Side-chain swaps in an antibody Fv against the acyl carrier protein AcpP

The target is bacterial AcpP, the small acidic protein that carries growing acyl chains during fatty acid synthesis. All structures here are computer models, and the binding outcomes are predicted from them rather than measured.

Target sequence: MSDTAERVKKIVIEHLGVDADKVTEQASFIDDLGADSLDTVELVMAFEEEFGVEIPDDAAETILTVGDAVKYIDKASA

Starting Fv: VH: EVQLVESGGNLVQPGGSLRLSCEVSGFTLSDHDMSWVRQAPGQGLEWLSIIDSWGFTYYAESVKDRFTISRPDSKNTLYLQMNSLRAEDTGTYFCARIFYKGGSGMDVWGQGTTVTVSS VL: DIQMTQSPSSLSASVGDRVTITCQASQDIFKWLNWYQQKPGKAPKLLIYGATNLETGVSSKFSGSGSGTHFTLTISSLQPEDIATYYCQQDLNNVISFGGGTKVEIK

In silico complex, binder last:
Amino acid sequence: MSDTAERVKKIVIEHLGVDADKVTEQASFIDDLGADSLDTVELVMAFEEEFGVEIPDDAAETILTVGDAVKYIDKASA
Amino acid sequence: EVQLVESGGNLVQPGGSLRLSCEVSGFTLSDHDMSWVRQAPGQGLEWLSIIDSWGFTYYAESVKDRFTISRPDSKNTLYLQMNSLRAEDTGTYFCARIFYKGGSGMDVWGQGTTVTVSS
Amino acid sequence: DIQMTQSPSSLSASVGDRVTITCQASQDIFKWLNWYQQKPGKAPKLLIYGATNLETGVSSKFSGSGSGTHFTLTISSLQPEDIATYYCQQDLNNVISFGGGTKVEIK
């Protein structure tokens, strides 16, 4: 698991209060991890803060799974 | 040093199947996102599929139910299984590596392998 | 589905000319736009990534600009070795699309 993936997983566990075993790369924030629309906004903001990246609203709409988040963050990071 | 080599292109009949291979060297295949891109004769580039370093797969709508990208453990070979082939699938098929460094792009390409779907 | 429109579809210019190729996206793709060069019978070669970043080993005669929906590739001084077809490509997400290509020739 990459450094980005470990840090994303930690944020997801902390913000959603889910078991670590449920936070897989394929896990949907909404369907699998129980996030609501407020949770997804808060997760995106937490990712921006942790990684020092900007995730505009239109890009955030493409981030549906934990793996999507890791990939976008890796792309946006210099 | 980094190299991608496609093979398996052939003449096939409509409705037939074909498996393309992309052998990699100079890097660990499972550490990278990989893609297939095709080009019909005299036409532009058409993206087909990605397999990411985590094993998730993504497909162009035109091939979604017919093509399967795969990367079996420890073989350093990417595959594209193509089923229910049609005349419009004729073209040169490339595999490509995707990098991430302040953006992303297909930084290494193979030479391509030619598929012809004809009666 | 993000559509990429390149213009012109072909152009012919003299050696030494400054050449500009444009690419339009059907929605905001921010800076997530790449440019590729493809010579006849060869695989594509990455020139520019993230709209403006020059790939390692690519001549500084190539430059990219733009963001949002409008992007340009510039060749500062066209030479015979630049005869090729040029493609833009968006990678906003995991569903990729290419522009239709711009064929560049020397007159």
């Amino acid at each position: 698991m990459s450094d980005t993936a470990e840090r994303v997983k930690k944020i997801v566990i902390e913000h959603l209060g889910v078991d670590a075993d449920k936070v897989t790369e394929q896990a949907s924030f909404i369907d699998d991890l129980g996030a609501d629309s407020l949770d997804t906004v808060e997760l995106v903001m937490a990712f921006e803060e942790e990684f020092g990246v900007e995730i505009p609203d239109d890009a955030a709409e493409t981030i549906l799974t934990v793996g999507d988040a890791v990939k976008y963050i890796d792309k946006a990071s210099a | 040093e980094v190299q991608l080599v496609e093979s398996g292109g052939n003449l096939v009949q409509p409705g037939g199947s074909l498996r393309l291979s992309c052998e990699v060297s100079g890097f660990t295949l499972s550490d990278h996102d990989m893609s297939w891109v095709r080009q019909a004769p005299g036409q532009g580039l058409e993206w087909l599929s990605i397999i990411d370093s985590w094993g998730f797969t993504y497909y162009a709508e035109s091939v979604k139910d017919r093509f399967t990208i795969s990367r079996p453990d420890s073989k350093n070979t990417l595959y594209l299984q193509m089923n229910s082939l049609r005349a419009e699938d004729t073209g040169t098929y490339f595999c490509a590596r995707i990098f991430y460094k302040g953006g992303s792009g297909m930084d290494v390409w193979g030479q391509g392998t030619t598929v012809t779907v004809s009666s | 589905d993000i559509q990429m429109t390149q213009s012109p579809s072909s152009l012919s210019a003299s050696v030494g000319d400054r050449v500009t190729i444009t690419c339009q996206a059907s929605q905001d793709i921010f800076k997530w736009l790449n440019w590729y060069q493809q010579k006849p019978g060869k695989a594509p070669k990455l020139l520019i990534y993230g709209a403006t970043n020059l790939e390692t080993g690519v001549s500084s005669k190539f430059s990219g600009s733009g963001s949002g929906t409008h992007f340009t590739l510039t060749i500062s001084s066209l030479q015979p070795e630049d005869i090729a077809t040029y493609y833009c490509q968006q990678d906003l997400n995991n569903v990729i699309s290419f522009g239709g290509g711009t064929k560049v020739e020397i007159k």

H: and L: mark the binder's heavy and light chains, and unprefixed residues belong to the target. Numbering is sequential along each chain and follows no antibody scheme.

The starting design sits against the target's C-terminal helix. In CDR-H3, H:Y100 lies on K71, D74 and K75, H:S104 rests on K75, and H:G102 and H:G103 make backbone hydrogen bonds with S77 and K75. K71 also meets H:D33 and L:N94, while K75 meets L:W32 and the backbone of L:D91 and L:L92. On one flank, H:W54 and H:F56 cover the area around E25. On the other, L:F30 lies against D58 and A59, with L:D28 nearby. This design is the current lead to begin with, and each variant is built on and compared with whichever design holds that place.

The first variant is H:G103->S, at a CDR-H3 glycine whose backbone hydrogen-bonds to the backbone of K75. It is predicted to bind more weakly. The model finds no reliable placement for it, so the new contacts are unknown. Glycine may allow a close approach or a loop shape that even a small side chain disturbs.

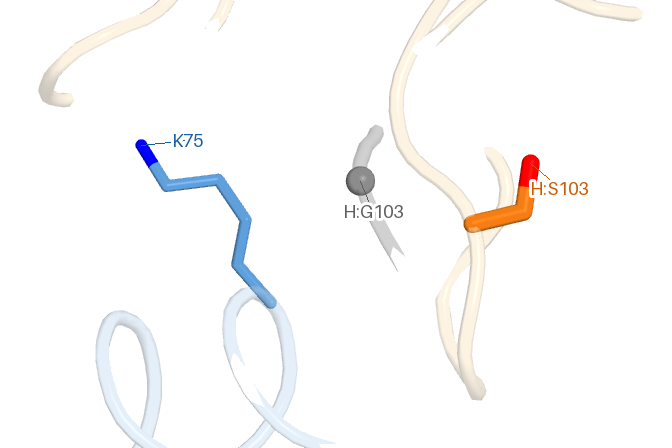
H:G103->S near target K75, with the variant overlaid on the earlier pose; in the close-ups, old side chains are gray, new ones orange and target residues blue. Throughout, dashed lines are the polar contacts of just the one model drawn; the discussion ignores those that don't recur across predictions.

H:F56->S and H:Y100->W come together. The phenylalanine lies against E25 and Q26, and the tyrosine against K71, D74 and K75. Predicted affinity falls, and the docking becomes uncertain. Losing a ring on the flank or enlarging one at the center could each be costly, and the pair does not separate them.

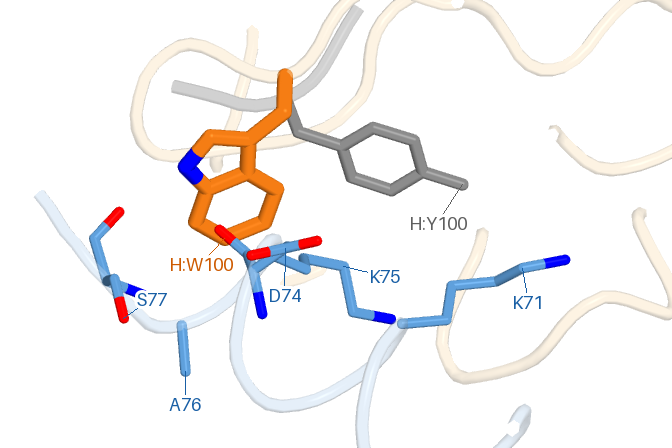
H:Y100->W with target K71, D74, K75, A76 and S77, the variant overlaid on the earlier pose.

H:W54->M replaces a CDR-H2 tryptophan that rests on A5 and E25. Computed binding is about the same. Methionine keeps the E25 contact and reaches M1 in place of A5, so a flexible nonpolar chain seems able to stand in for the ring in this pose. The starting design remains the current lead.

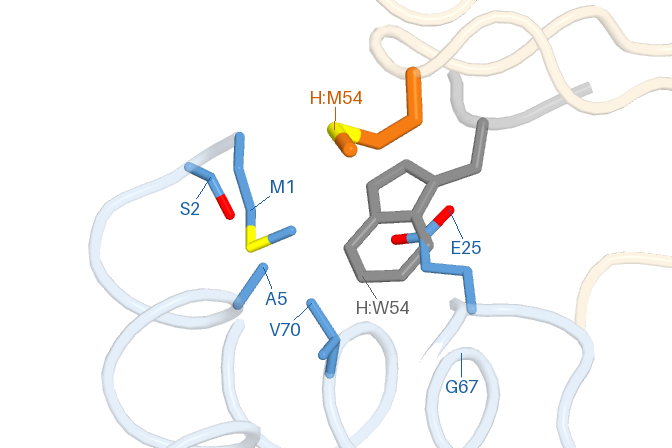
H:W54->M among target M1, S2, A5, E25, G67 and V70.

H:D33->N alters the CDR-H1 aspartate that forms a salt bridge with K71. This variant is a poorer predicted binder, with no well-defined pose. Asparagine keeps nearly the same shape but drops the charge, which suggests that attraction to the lysine is what matters.

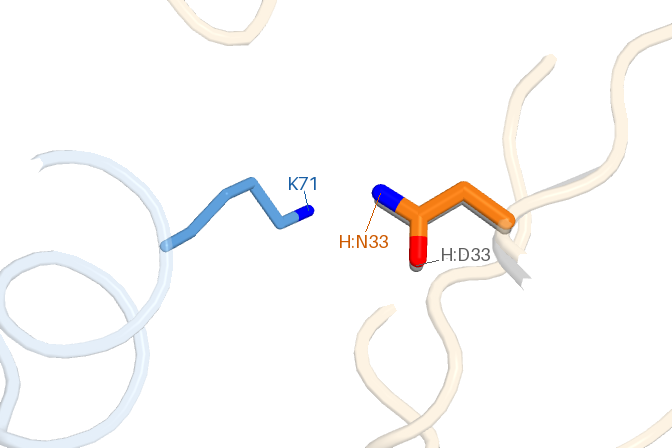
H:D33->N beside target K71, the variant overlaid on the earlier pose.

H:F56->Y adds a hydroxyl to the ring lying on E25 and Q26. Predicted affinity is essentially unchanged. Tyrosine covers the same residues, and H:W54 picks up a contact with M1. The hydroxyl appears to be tolerated without adding anything, and the swap is not kept.

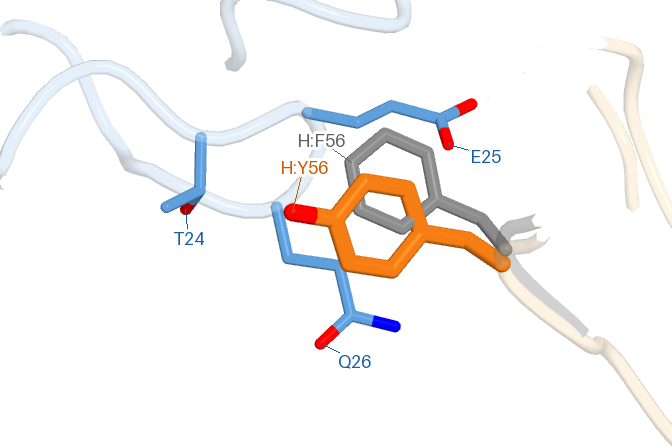
H:F56->Y with target T24, E25 and Q26, the old binder overlaid on the new pose.

H:D52->V changes a CDR-H2 aspartate that has no consistent contact with the target. The variant is predicted to bind more tightly and becomes the current lead. Valine only grazes E25, too little to explain the gain. A plausible reason is the removal of a negative charge near that glutamate.

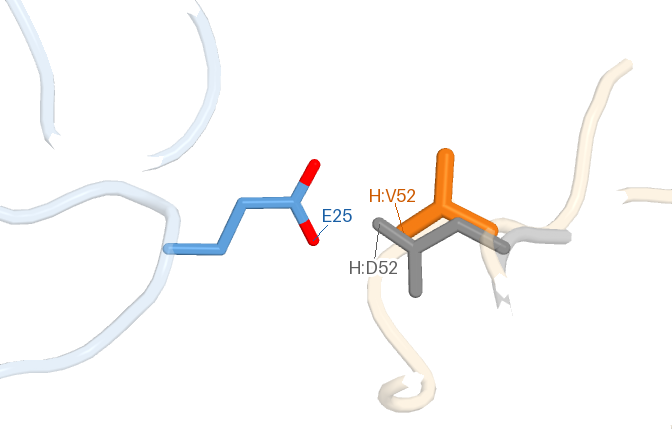
H:D52->V near target E25, the old binder overlaid on the new pose.

H:Y58->R replaces a tyrosine that, in the current lead, both lies against E25 and hydrogen-bonds to it. Computed binding goes down sharply, and the complex cannot be modeled with confidence. Arginine might seem a natural partner for glutamate, but its long, flexible side chain probably cannot reproduce the fit of the ring and its hydroxyl.

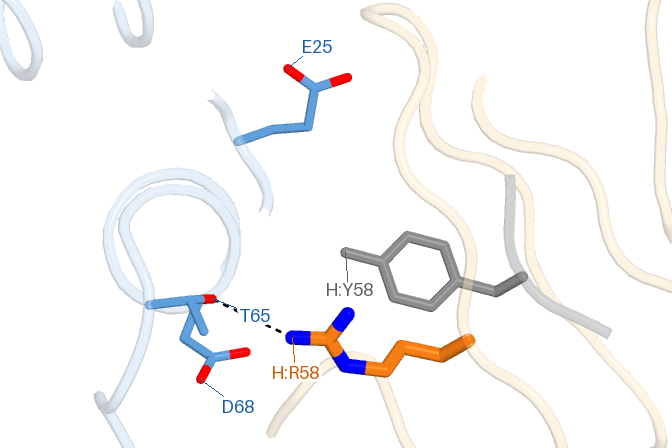
H:Y58->R with target E25, T65 and D68.

The next variant combines H:S104->N and L:N94->T. The serine rests on K75, while the CDR-L3 asparagine touches K71 and hydrogen-bonds to it. The pair is computed to be strongly unfavorable, and no dependable pose emerges. A larger residue could crowd K75, and a shorter, branched one could fall short of K71, but the loss cannot be assigned to either.

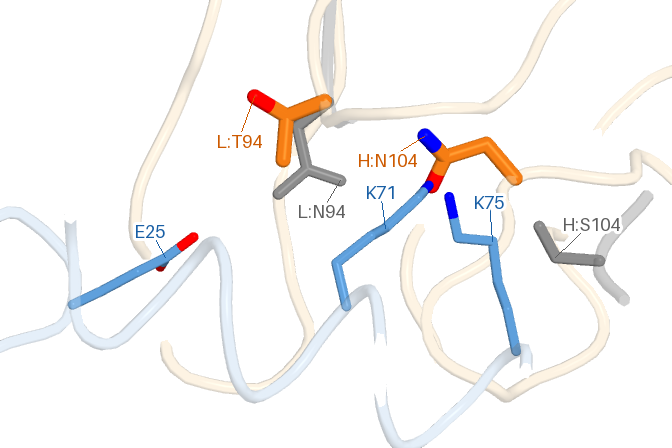
L:N94->T and H:S104->N with target E25, K71 and K75, the variant overlaid on the earlier pose.

L:D28->N changes a CDR-L1 aspartate that sits close to another negative side chain, D58. Predicted affinity rises. The asparagine makes only faint contact with D58, so relief of repulsion is the likely benefit. The same substitution was costly at H:D33, where the partner is a lysine. The current lead now carries H:D52->V and L:D28->N.

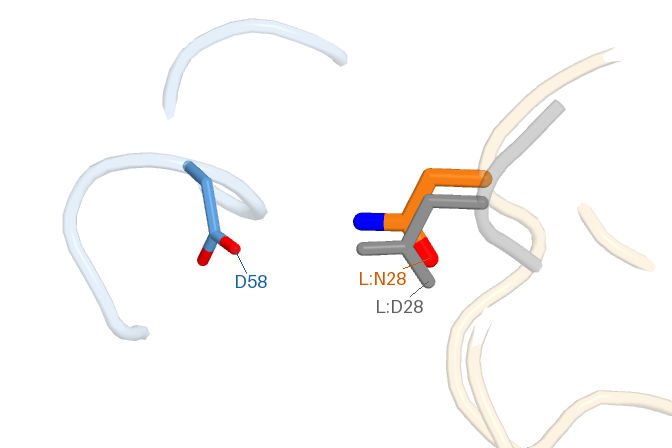
L:D28->N beside target D58.

L:N93->S shortens a CDR-L3 residue that brushes D68, K71 and K75. Computed binding holds level. Serine keeps only a light touch on K71, and H:W54 gains a hydrogen bond to E25. The asparagine's loose contacts seem to contribute little, and the current lead stays as it is.

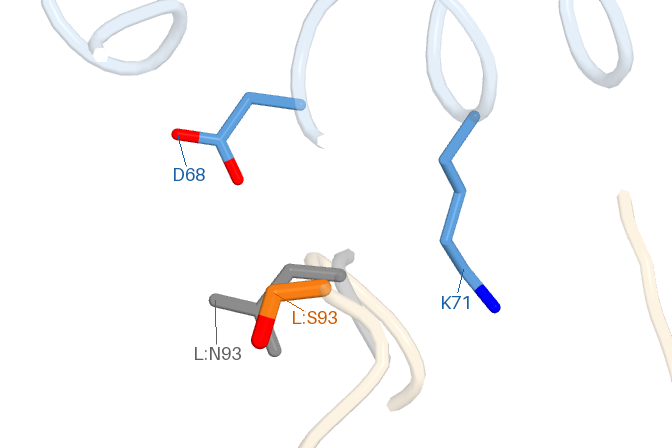
L:N93->S with target D68 and K71.

L:N94->S shortens the neighboring asparagine, which hydrogen-bonds to E25 and K71 in the current lead. The result is a poorer predicted binder. Serine hardly reaches either residue. Although the L:N93 backbone gains a hydrogen bond to K71, the bonds from H:Y100 to K71 and from H:G102 to S77 disappear. The reach of the amide probably helps seat the whole interface, which would also fit the earlier result with threonine.

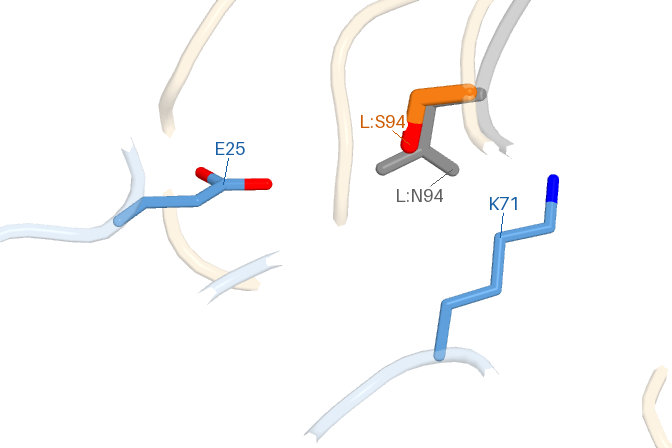
L:N94->S with target E25 and K71.

L:W32->Y exchanges one aromatic for another where CDR-L1 lies on Y72 and K75. The variant is predicted to bind much more weakly, and its position on the target is unresolved. The broad indole likely covers the target's tyrosine and the hydrocarbon stretch of the lysine in a way a smaller ring cannot.

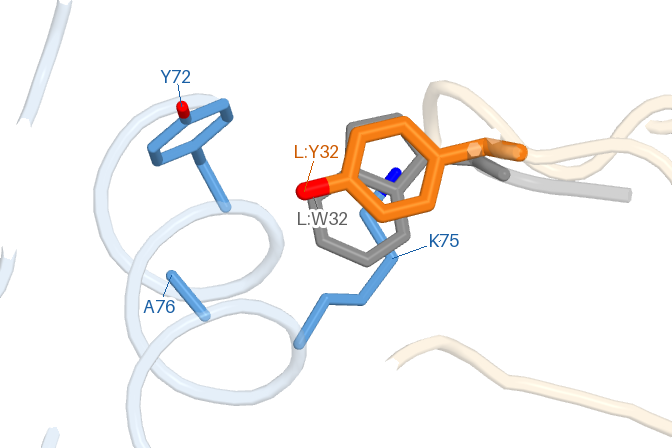
L:W32->Y with target Y72, K75 and A76.

L:F30->I replaces the ring that now rests on D58, A59 and T62. Computed binding goes up substantially, making this the current lead. Isoleucine stays on D58 and A59, while L:L92 takes over the contact with T62. L:N28 gains a hydrogen bond to D58 and H:W54 one to E25, though H:F56 leaves Q26. The more compact side chain seems to let its light-chain neighbors settle closer to the target.

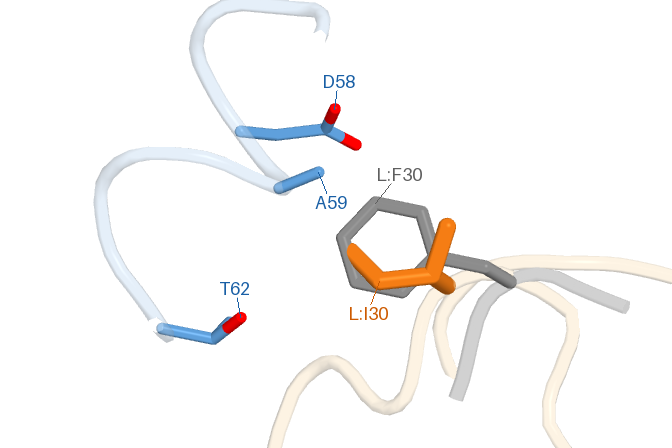
L:F30->I against target D58, A59 and T62.

H:K101->S is paired with a repeat of L:N93->S. The CDR-H3 lysine has no lasting target contact, and the asparagine only skims D68, K71 and K75. The variant is a better predicted binder, and both swaps enter the current lead. The pose shifts: L:S93 rests on T62, H:S101 lightly touches D74 and S77, and the H:D33 salt bridge to K71, absent from the preceding model, returns. H:W54 moves onto Q26 and G67, giving up A5, V70 and its hydrogen bond to E25. Smaller side chains may permit this reseating. L:N93->S was neutral alone, but on an earlier design, and H:K101->S is untested alone, so the credit stays with the pair.

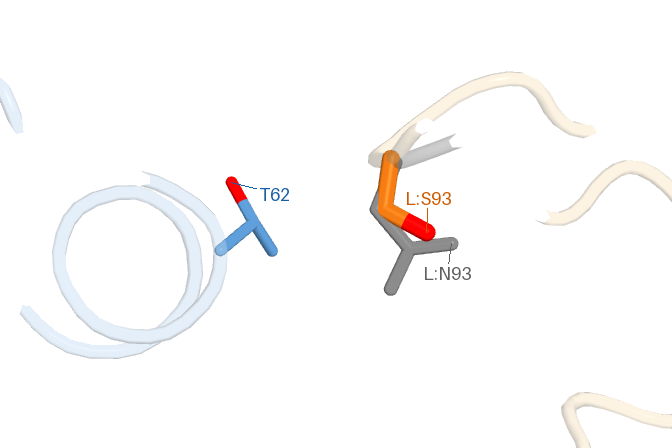
L:N93->S beside target T62, the old binder overlaid on the new pose.

H:G102->L and H:S104->D both fall in CDR-H3. The glycine's backbone hydrogen-bonds to the backbone of D74 and S77, and the serine lies on K75. Predicted affinity falls steeply. Neither new residue holds a contact with the target, and H:G103 loses its backbone bond to K75. Added bulk or charge may pull the loop off the end of the helix, though the two effects cannot be separated. Even with K75 nearby, the aspartate forms no salt bridge.

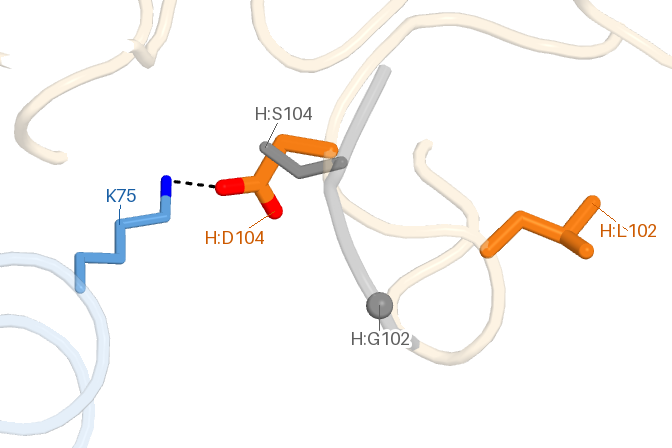
H:G102->L and H:S104->D near target K75, the old binder overlaid on the new pose.

L:I30->Y puts a ring where isoleucine now touches P56 and A59. The swap is computed to be unfavorable. Tyrosine lies on P56 and D58, L:L92 moves from T62 to A59, and the L:N28 hydrogen bond to D58 is lost. That bond and the L:L92 contact with T62 both arrived when isoleucine replaced phenylalanine, which supports the idea that an aromatic ring here displaces its neighbors.

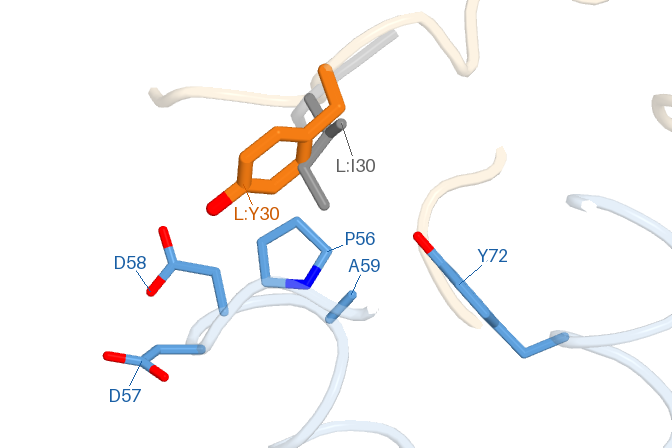
L:I30->Y with target P56, D57, D58, A59 and Y72.

The best design overall carries H:D52->V, H:K101->S, L:D28->N, L:F30->I and L:N93->S. It is predicted to bind much more tightly than the starting design, and its interface is modeled with confidence.

Final Fv: VH: EVQLVESGGNLVQPGGSLRLSCEVSGFTLSDHDMSWVRQAPGQGLEWLSIIVSWGFTYYAESVKDRFTISRPDSKNTLYLQMNSLRAEDTGTYFCARIFYSGGSGMDVWGQGTTVTVSS VL: DIQMTQSPSSLSASVGDRVTITCQASQNIIKWLNWYQQKPGKAPKLLIYGATNLETGVSSKFSGSGSGTHFTLTISSLQPEDIATYYCQQDLSNVISFGGGTKVEIK

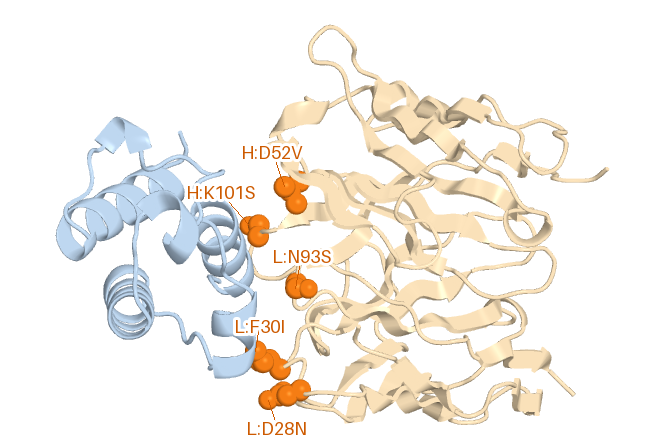
The whole final complex, with the target in pale blue, the binder in pale orange and side chains that differ from the start as orange spheres.

The predictions favor a binder centered on K71 and K75 of the target's C-terminal helix. K71 is best met by a negative charge at H:33 and an asparagine at L:94, which also hydrogen-bonds to D68 in the final model. H:Y100 lies across both lysines, and tryptophan is preferred at L:32, covering Y72, K75 and A76. Backbone bonds to D74, K75 and S77 come from glycines at H:102 and H:103, with a small serine beside them at H:104. Every variant that enlarged one of these three residues lowered predicted binding, although only H:103 was changed alone.

On the flanks, the predictions favor neutral residues near the target's acids: valine at H:52 near E25 and asparagine at L:28 facing D58. Tyrosine is preferred to arginine at H:58, so opposite charge alone is not enough. The P56 and A59 patch suits a compact, branched hydrophobic residue at L:30, leaving T62 to L:L92 and L:S93, and serines at H:101 and L:93 are favored as a pair. The E25 and Q26 edge looks more tolerant, accepting methionine at H:54 or tyrosine at H:56 in the starting design. The main things to avoid are acids facing acids, an aromatic ring at L:30, crowding at the CDR-H3 tip, and shrinking or neutralizing the residues that hold the two lysines.